Charged side chains are comfortable in water, and a binder that covers them has to make up for the water it displaces. That was the problem posed by this site on a CYTH domain-containing protein from Chloroflexota, where aspartates, a glutamate and arginines lay among aromatic rings on a surface of helix, strands and loops.

Target sequence: MAGQNEVELKLYVRDLDAVRQRLESAGAVLVSPRTYERNVRYDDKSRSLSRRGDVLRLREDSRWRLTYKAGKGAVRGSDAVSRYEAEVEVSDFDTMHDILGRLGLSPYMVYEKYRTTYQLDGVEVVLDEMPYGNFVEIEGEAEAIQQVRLRLGLGEATAYRGGYTDLFERVRRKLKLKFTDLTFANFEQIDVPQSAFD

The binder was a nanobody, numbered here sequentially rather than by an antibody scheme.

Starting sequence: EVQLLESGGGEVQPGGSLRLSCAASGFTFSRRSMSWYRQAPGKQREWVSEIMPRNWPNYAESVKGRFTISRDNAKNTLYLQMSSLRAEDTAVYYCAKRVNPPSNPFARHWGQGTLVTVKP

Each variant was made from the current lead, initially this starting design, and compared with it. All structures and binding outcomes described here were computed predictions, not measurements.

## Tyrosine at 33

The first variant had tyrosine in place of Ser33, a CDR1 residue that hydrogen-bonded to the target's Asp94 through both backbone and side chain. Predicted engagement of the target waned sharply. No reliable bound structure emerged, but a bulky ring probably could not fit where serine had approached the carboxylate so closely.

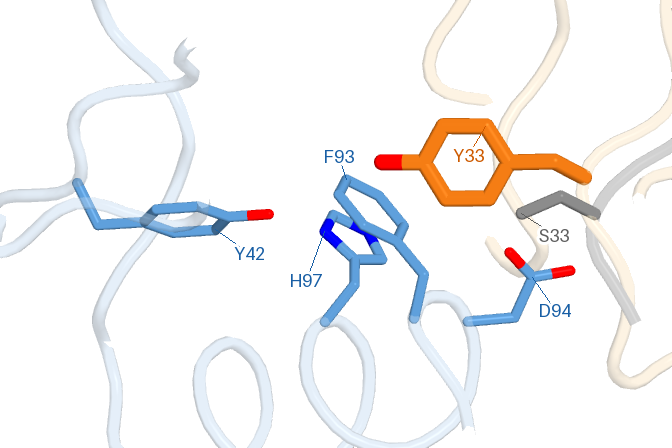
Tyrosine (orange) in place of Ser33 (gray), with target residues Tyr42, Phe93, Asp94 and His97 in blue. The close-ups each come from a single predicted structure, whose polar contacts are dashed; some don't hold up in repeat predictions, and the text doesn't count them.

## Glycine at 32

The binder was altered with glycine in place of Arg32, which formed salt bridges to the target's Asp92 and Asp94. Its modelled grip loosened greatly, and its position on the target became uncertain. Glycine offered nothing to pair with those acids and may also have made CDR1 floppier.

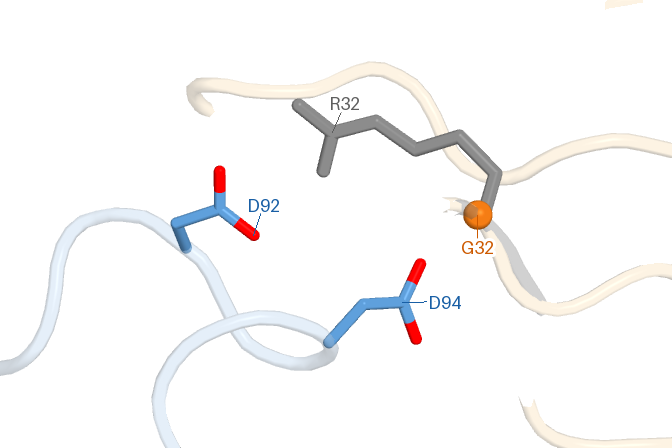
Glycine in place of Arg32, overlaid on the earlier pose beside target Asp92 and Asp94.

## Leucine at 32

Leucine in place of Arg32 offered a sizeable hydrocarbon to the same target aspartates. Our calculations indicated that this strongly disfavored complex formation. They gave no trustworthy pose, but the result suggested that bulk could not stand in for a charged, hydrogen-bonding group.

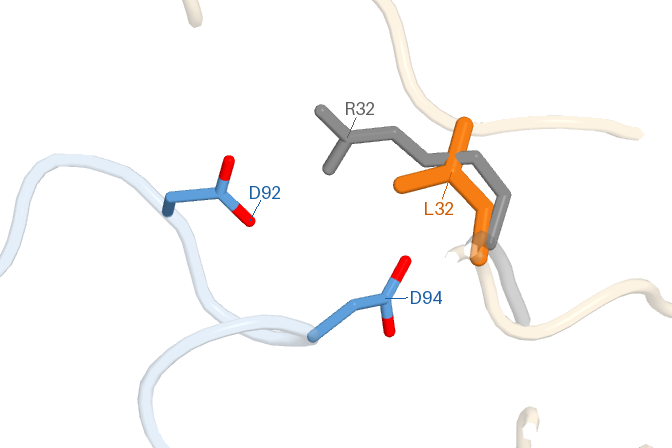
Leucine in place of Arg32, overlaid on the earlier pose beside target Asp92 and Asp94.

## Alanine at 54

Next came alanine in place of Arg54 in CDR2. The arginine paired with the target's Asp98 and rested against Gly101, though close to the like charge of target Arg102. Computed engagement fell steeply, and the binder could not be placed with confidence. In this background, a methyl group may have been too little to replace the arginine's contact with the helix.

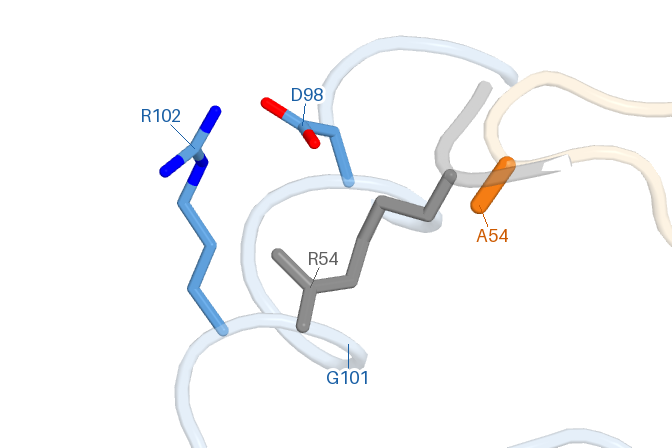
Alanine in place of Arg54, near target Asp98, Gly101 and Arg102.

## Mutations at 33, 52 and 102

This variant combined proline in place of Ser33, aspartate in place of Met52 and alanine in place of Pro102. On the target, the serine bonded to Asp94, the methionine lay against Phe93 and His97, and the proline met Trp64. The predicted grip became far looser, with no dependable pose. Proline lacks a backbone NH to donate, and aspartate is costly to bury against a phenyl ring, but no single mutation could be blamed.

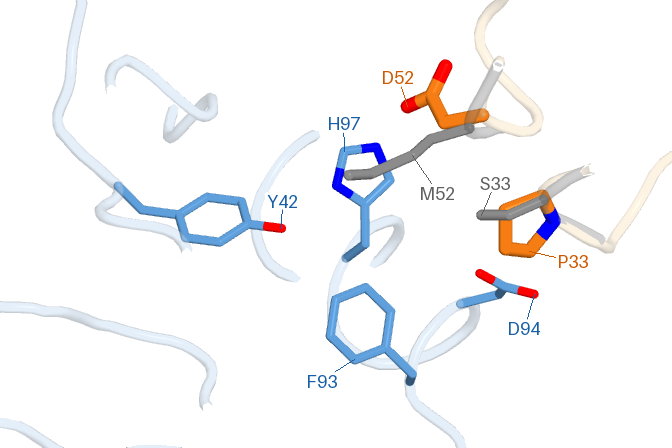
Aspartate in place of Met52 and proline in place of Ser33, overlaid on the earlier pose with target Tyr42, Phe93, Asp94 and His97.

## Aspartate at 50

Aspartate in place of Glu50 shortened a side chain that only grazed the target's Arg38. The calculations indicated that this disfavored complex formation. Yet Asp50 made a salt bridge to Arg38, and the binder's Met52 gained contact with target Pro107, so the contacts did not explain the decline.

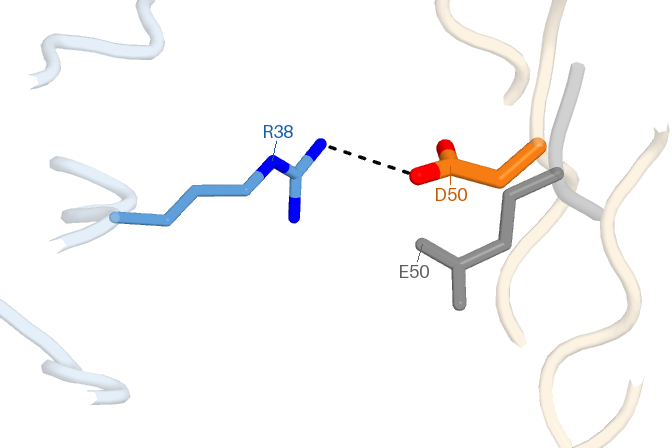
Aspartate in place of Glu50, beside target Arg38.

## Asparagine at 32

Asparagine in place of Arg32 put a neutral amide where the salt bridges to target Asp92 and Asp94 had been. Predicted engagement waned, and the bound arrangement was unclear. The loss was milder than with glycine or leucine, perhaps because a polar group suited these acids better, even without arginine's charge and reach.

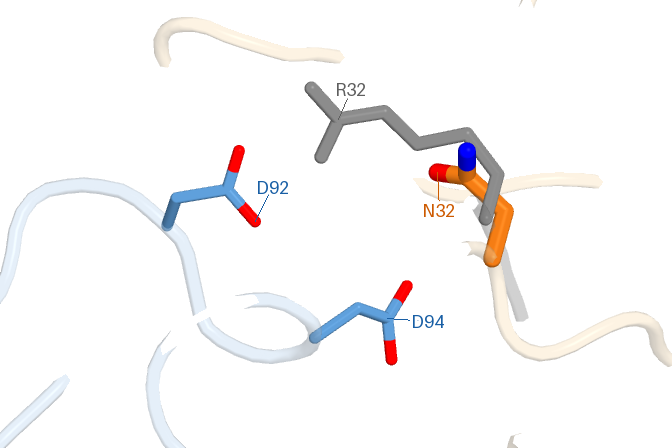
Asparagine in place of Arg32, beside target Asp92 and Asp94.

## Mutations at 31, 33 and 54

The binder received lysine in place of Arg31, glutamate in place of Ser33 and threonine in place of Arg54. Arg31 had brushed the target's Asp94, Ser33 had bonded to it, and Arg54 had met target Asp98 and Gly101. The modelled grip loosened severely, leaving no credible pose. Repulsion between the new glutamate and Asp94 was a plausible cause, although the other mutations may have contributed.

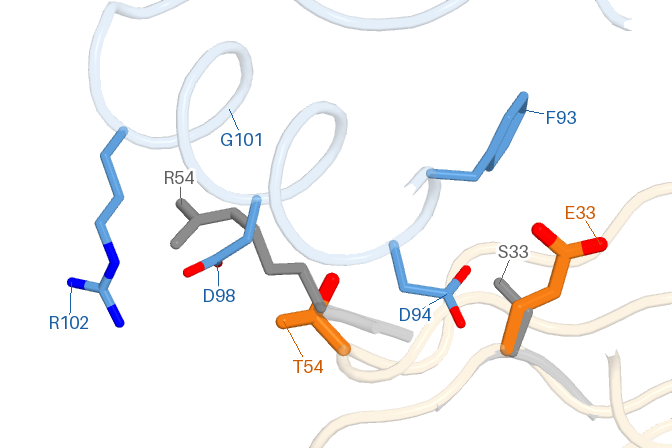
Threonine in place of Arg54 and glutamate in place of Ser33, overlaid on the earlier pose with target Phe93, Asp94, Asp98, Gly101 and Arg102.

## Mutations at 52, 54 and 101

This variant carried tryptophan in place of Met52, leucine in place of Arg54 and aspartate in place of Pro101. The methionine touched target Phe93 and His97, the arginine met Asp98 and Gly101, and the proline had no steady partner. Our calculations indicated that the combination favored complex formation, and it became the current lead.

Trp52 kept methionine's partners and also reached the target's Val40 and Pro107. Leu54 stayed against target Gly101, giving up both the salt bridge and the nearby like charge, while Asp101 only skimmed target Trp64. The binder's Pro102 and Phe106 picked up target Ser91 and Arg38, respectively, as its Pro53 left Asp94 and its Asn100 left Trp64. Fuller packing by the indole was an attractive explanation, but its effect was not isolated.

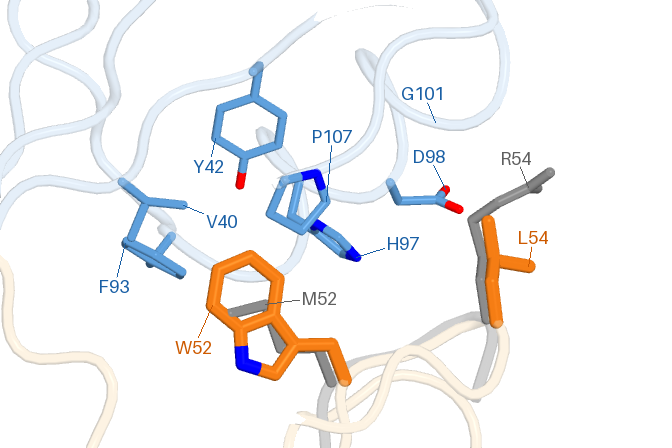
Tryptophan in place of Met52 and leucine in place of Arg54, with target residues including Val40, Phe93, His97, Gly101 and Pro107.

## Arginine at 105

Arginine in place of Pro105 changed a CDR3 residue that nestled along the target from Asp61 to Trp64. Computed engagement waned. The arginine formed a salt bridge to target Glu60 and touched Tyr36 and Asp61, but left Ser62, Arg63 and Trp64. Among other losses, the binder's Arg98 no longer paired with target Asp94. The new ion pair apparently did not repay the disturbed fit.

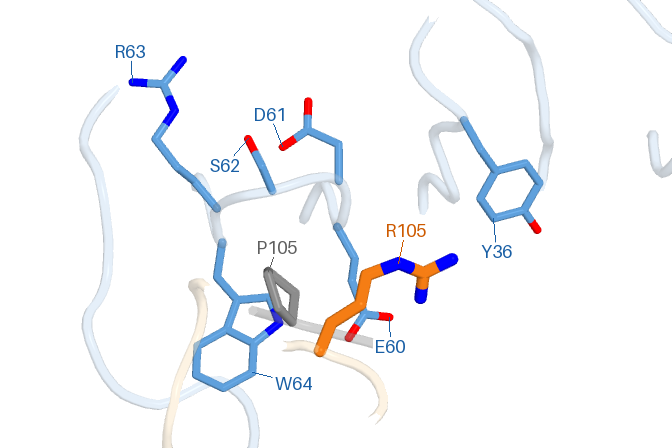
Arginine in place of Pro105, with target Tyr36 and Glu60 through Trp64.

## Leucine at 102

The binder was given leucine in place of Pro102, which sat against the target's Trp64 and Ser91. Its predicted grip loosened greatly. Leucine touched the same residues, so the contacts offered no explanation, though proline's ring may have held CDR3 in shape.

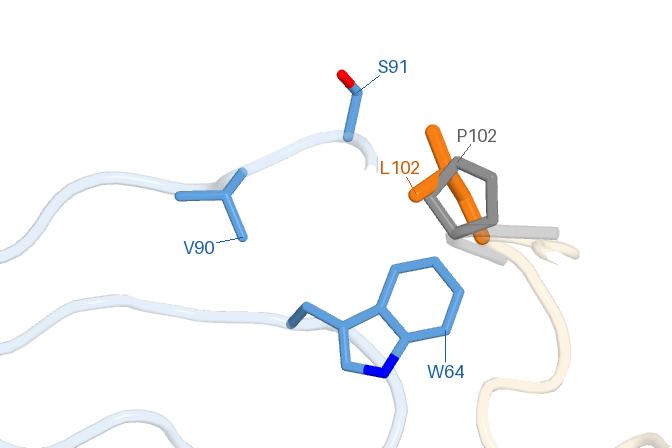
Leucine in place of Pro102, near target Trp64, Val90 and Ser91.

## Aspartate at 54

Aspartate in place of Leu54 replaced a nonpolar contact with the target's Gly101. The calculations found this roughly neutral toward complex formation, and leucine was retained. Asp54 lay against target His97 and hydrogen-bonded to it, while the binder's Pro53 lost its packing there and Trp56 lost target Ser106. Gains and losses seemed to cancel.

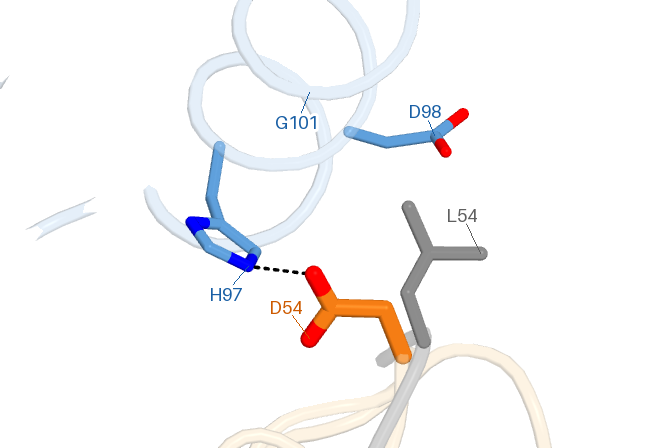
Aspartate in place of Leu54, near target His97, Asp98 and Gly101.

## Aspartate at 55

Aspartate in place of Asn55 added a charge at a CDR2 position with no lasting target contact. Predicted engagement intensified, making this variant the current lead. Asp55 had no steady partner either, but the binder's Asn100 gained a hydrogen bond to target Asp92, and Pro53 regained packing against target Asp94 as Arg32 lost its own. The benefit was presumably indirect, perhaps through loop shape.

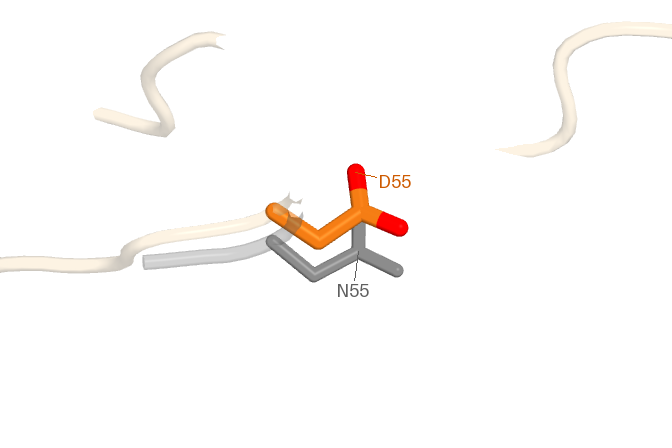
Aspartate in place of Asn55, with no target residue close enough to draw.

## Proline at 106

Proline in place of Phe106 removed a ring that spanned the target's Tyr36, Arg38, Glu60 and Asp61. The modelled grip slackened drastically. Proline made only glancing contact with Glu60 and Asp61, and the neighboring Pro105 lost Asp61. A new salt bridge from binder Arg108 to target Glu60 seemingly could not replace the broad aromatic contact.

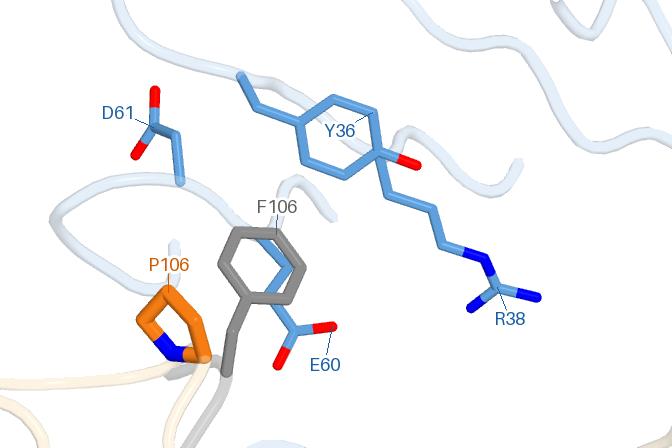
Proline in place of Phe106, with target Tyr36, Arg38, Glu60 and Asp61.

## Leucine at 102 alongside Asp55

Leucine in place of Pro102, the partner of target Trp64 and Ser91, was tried again with Asp55 present. Our calculations indicated that it strongly disfavored complex formation. The partners were once more unchanged, consistent with a role for proline's constrained backbone.

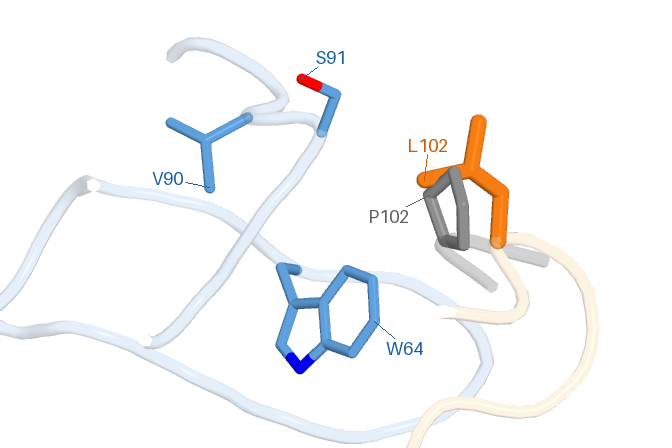
Leucine in place of Pro102, beside target Trp64, Val90 and Ser91.

## Asparagine at 103

Asparagine in place of Ser103 lengthened a side chain that just reached the target's Ser62. Computed engagement persisted essentially unchanged, so serine stayed. Asn103 hydrogen-bonded to target Arg63, but that bond may have been worth little more than one to water.

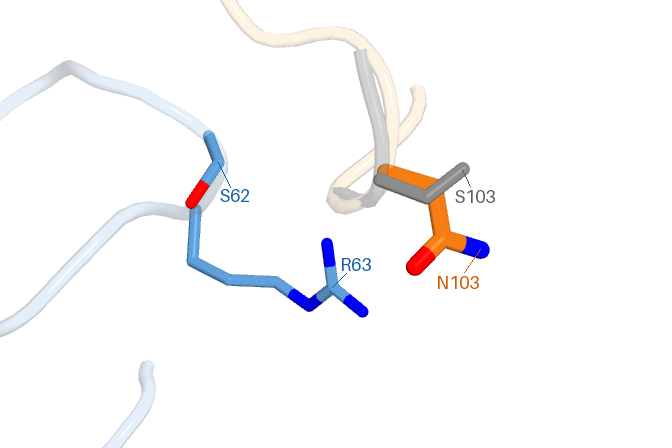
Asparagine in place of Ser103, near target Ser62 and Arg63.

## Threonine at 57

The binder was altered with threonine in place of Pro57, which had no regular contact with the target. Its predicted grip tightened, and the mutation was kept. Thr57 also lacked a steady partner, but neighboring Asn58 gained a hydrogen bond to target Asp181, and the binder's Arg98 no longer sat close to the like charge of target Arg38. Releasing proline's constraint may have let CDR2 settle more favorably.

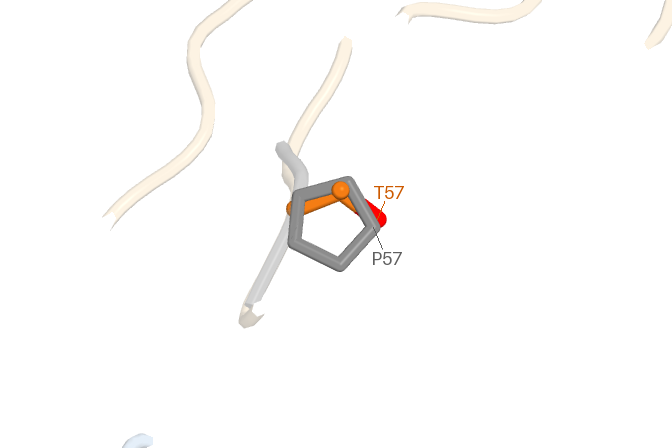
Threonine in place of Pro57, with no target residue close enough to draw.

## What the predictions favored

The best design overall carried Trp52, Leu54, Asp55, Thr57 and Asp101. It was predicted to bind far better than the start, with a confidently modelled interface.

Final sequence: EVQLLESGGGEVQPGGSLRLSCAASGFTFSRRSMSWYRQAPGKQREWVSEIWPLDWTNYAESVKGRFTISRDNAKNTLYLQMSSLRAEDTAVYYCAKRVNDPSNPFARHWGQGTLVTVKP

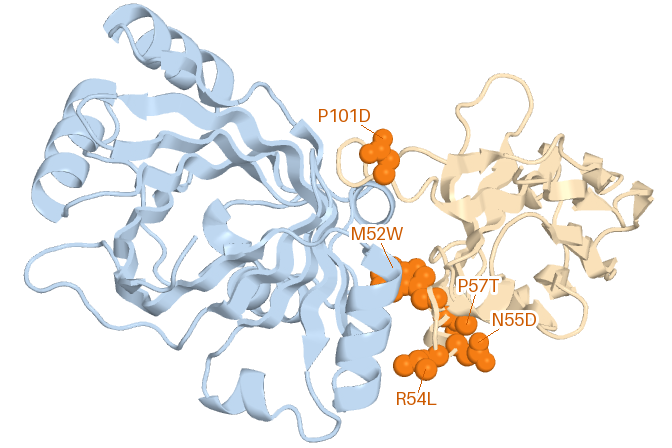
The final complex, with the target in pale blue, the binder in pale orange and side chains that differ from the start as orange spheres.

The predictions favored positive charges and hydrogen-bond donors facing the target's Glu60, Asp92 and Asp94. The binder's Arg32 and Arg98 supplied salt bridges, while Asn100 and the compact Ser33 supplied hydrogen bonds. Elsewhere, binder Glu50 paired with target Arg38 in the final model and had been preferred to the shorter aspartate.

Rings carried much of the packing. The binder's Trp52 covered target Val40, Phe93, His97 and Pro107, its Phe106 lay across the patch around target Tyr36, and its Pro102 and Pro105 met target Trp64. CDR2 had room for adjustment: with Trp52 present, position 54 accepted leucine or aspartate, and aspartate at 55 and threonine at 57 helped without steady contacts of their own.

The predictions argued against bulk at binder position 33, a neutral residue at 32, alanine at 54 in the starting background, and the tested replacements of Pro102, Pro105 and Phe106. They also cautioned against trading a close fit for an extra salt bridge, since several variants gained one and were still expected to bind less well.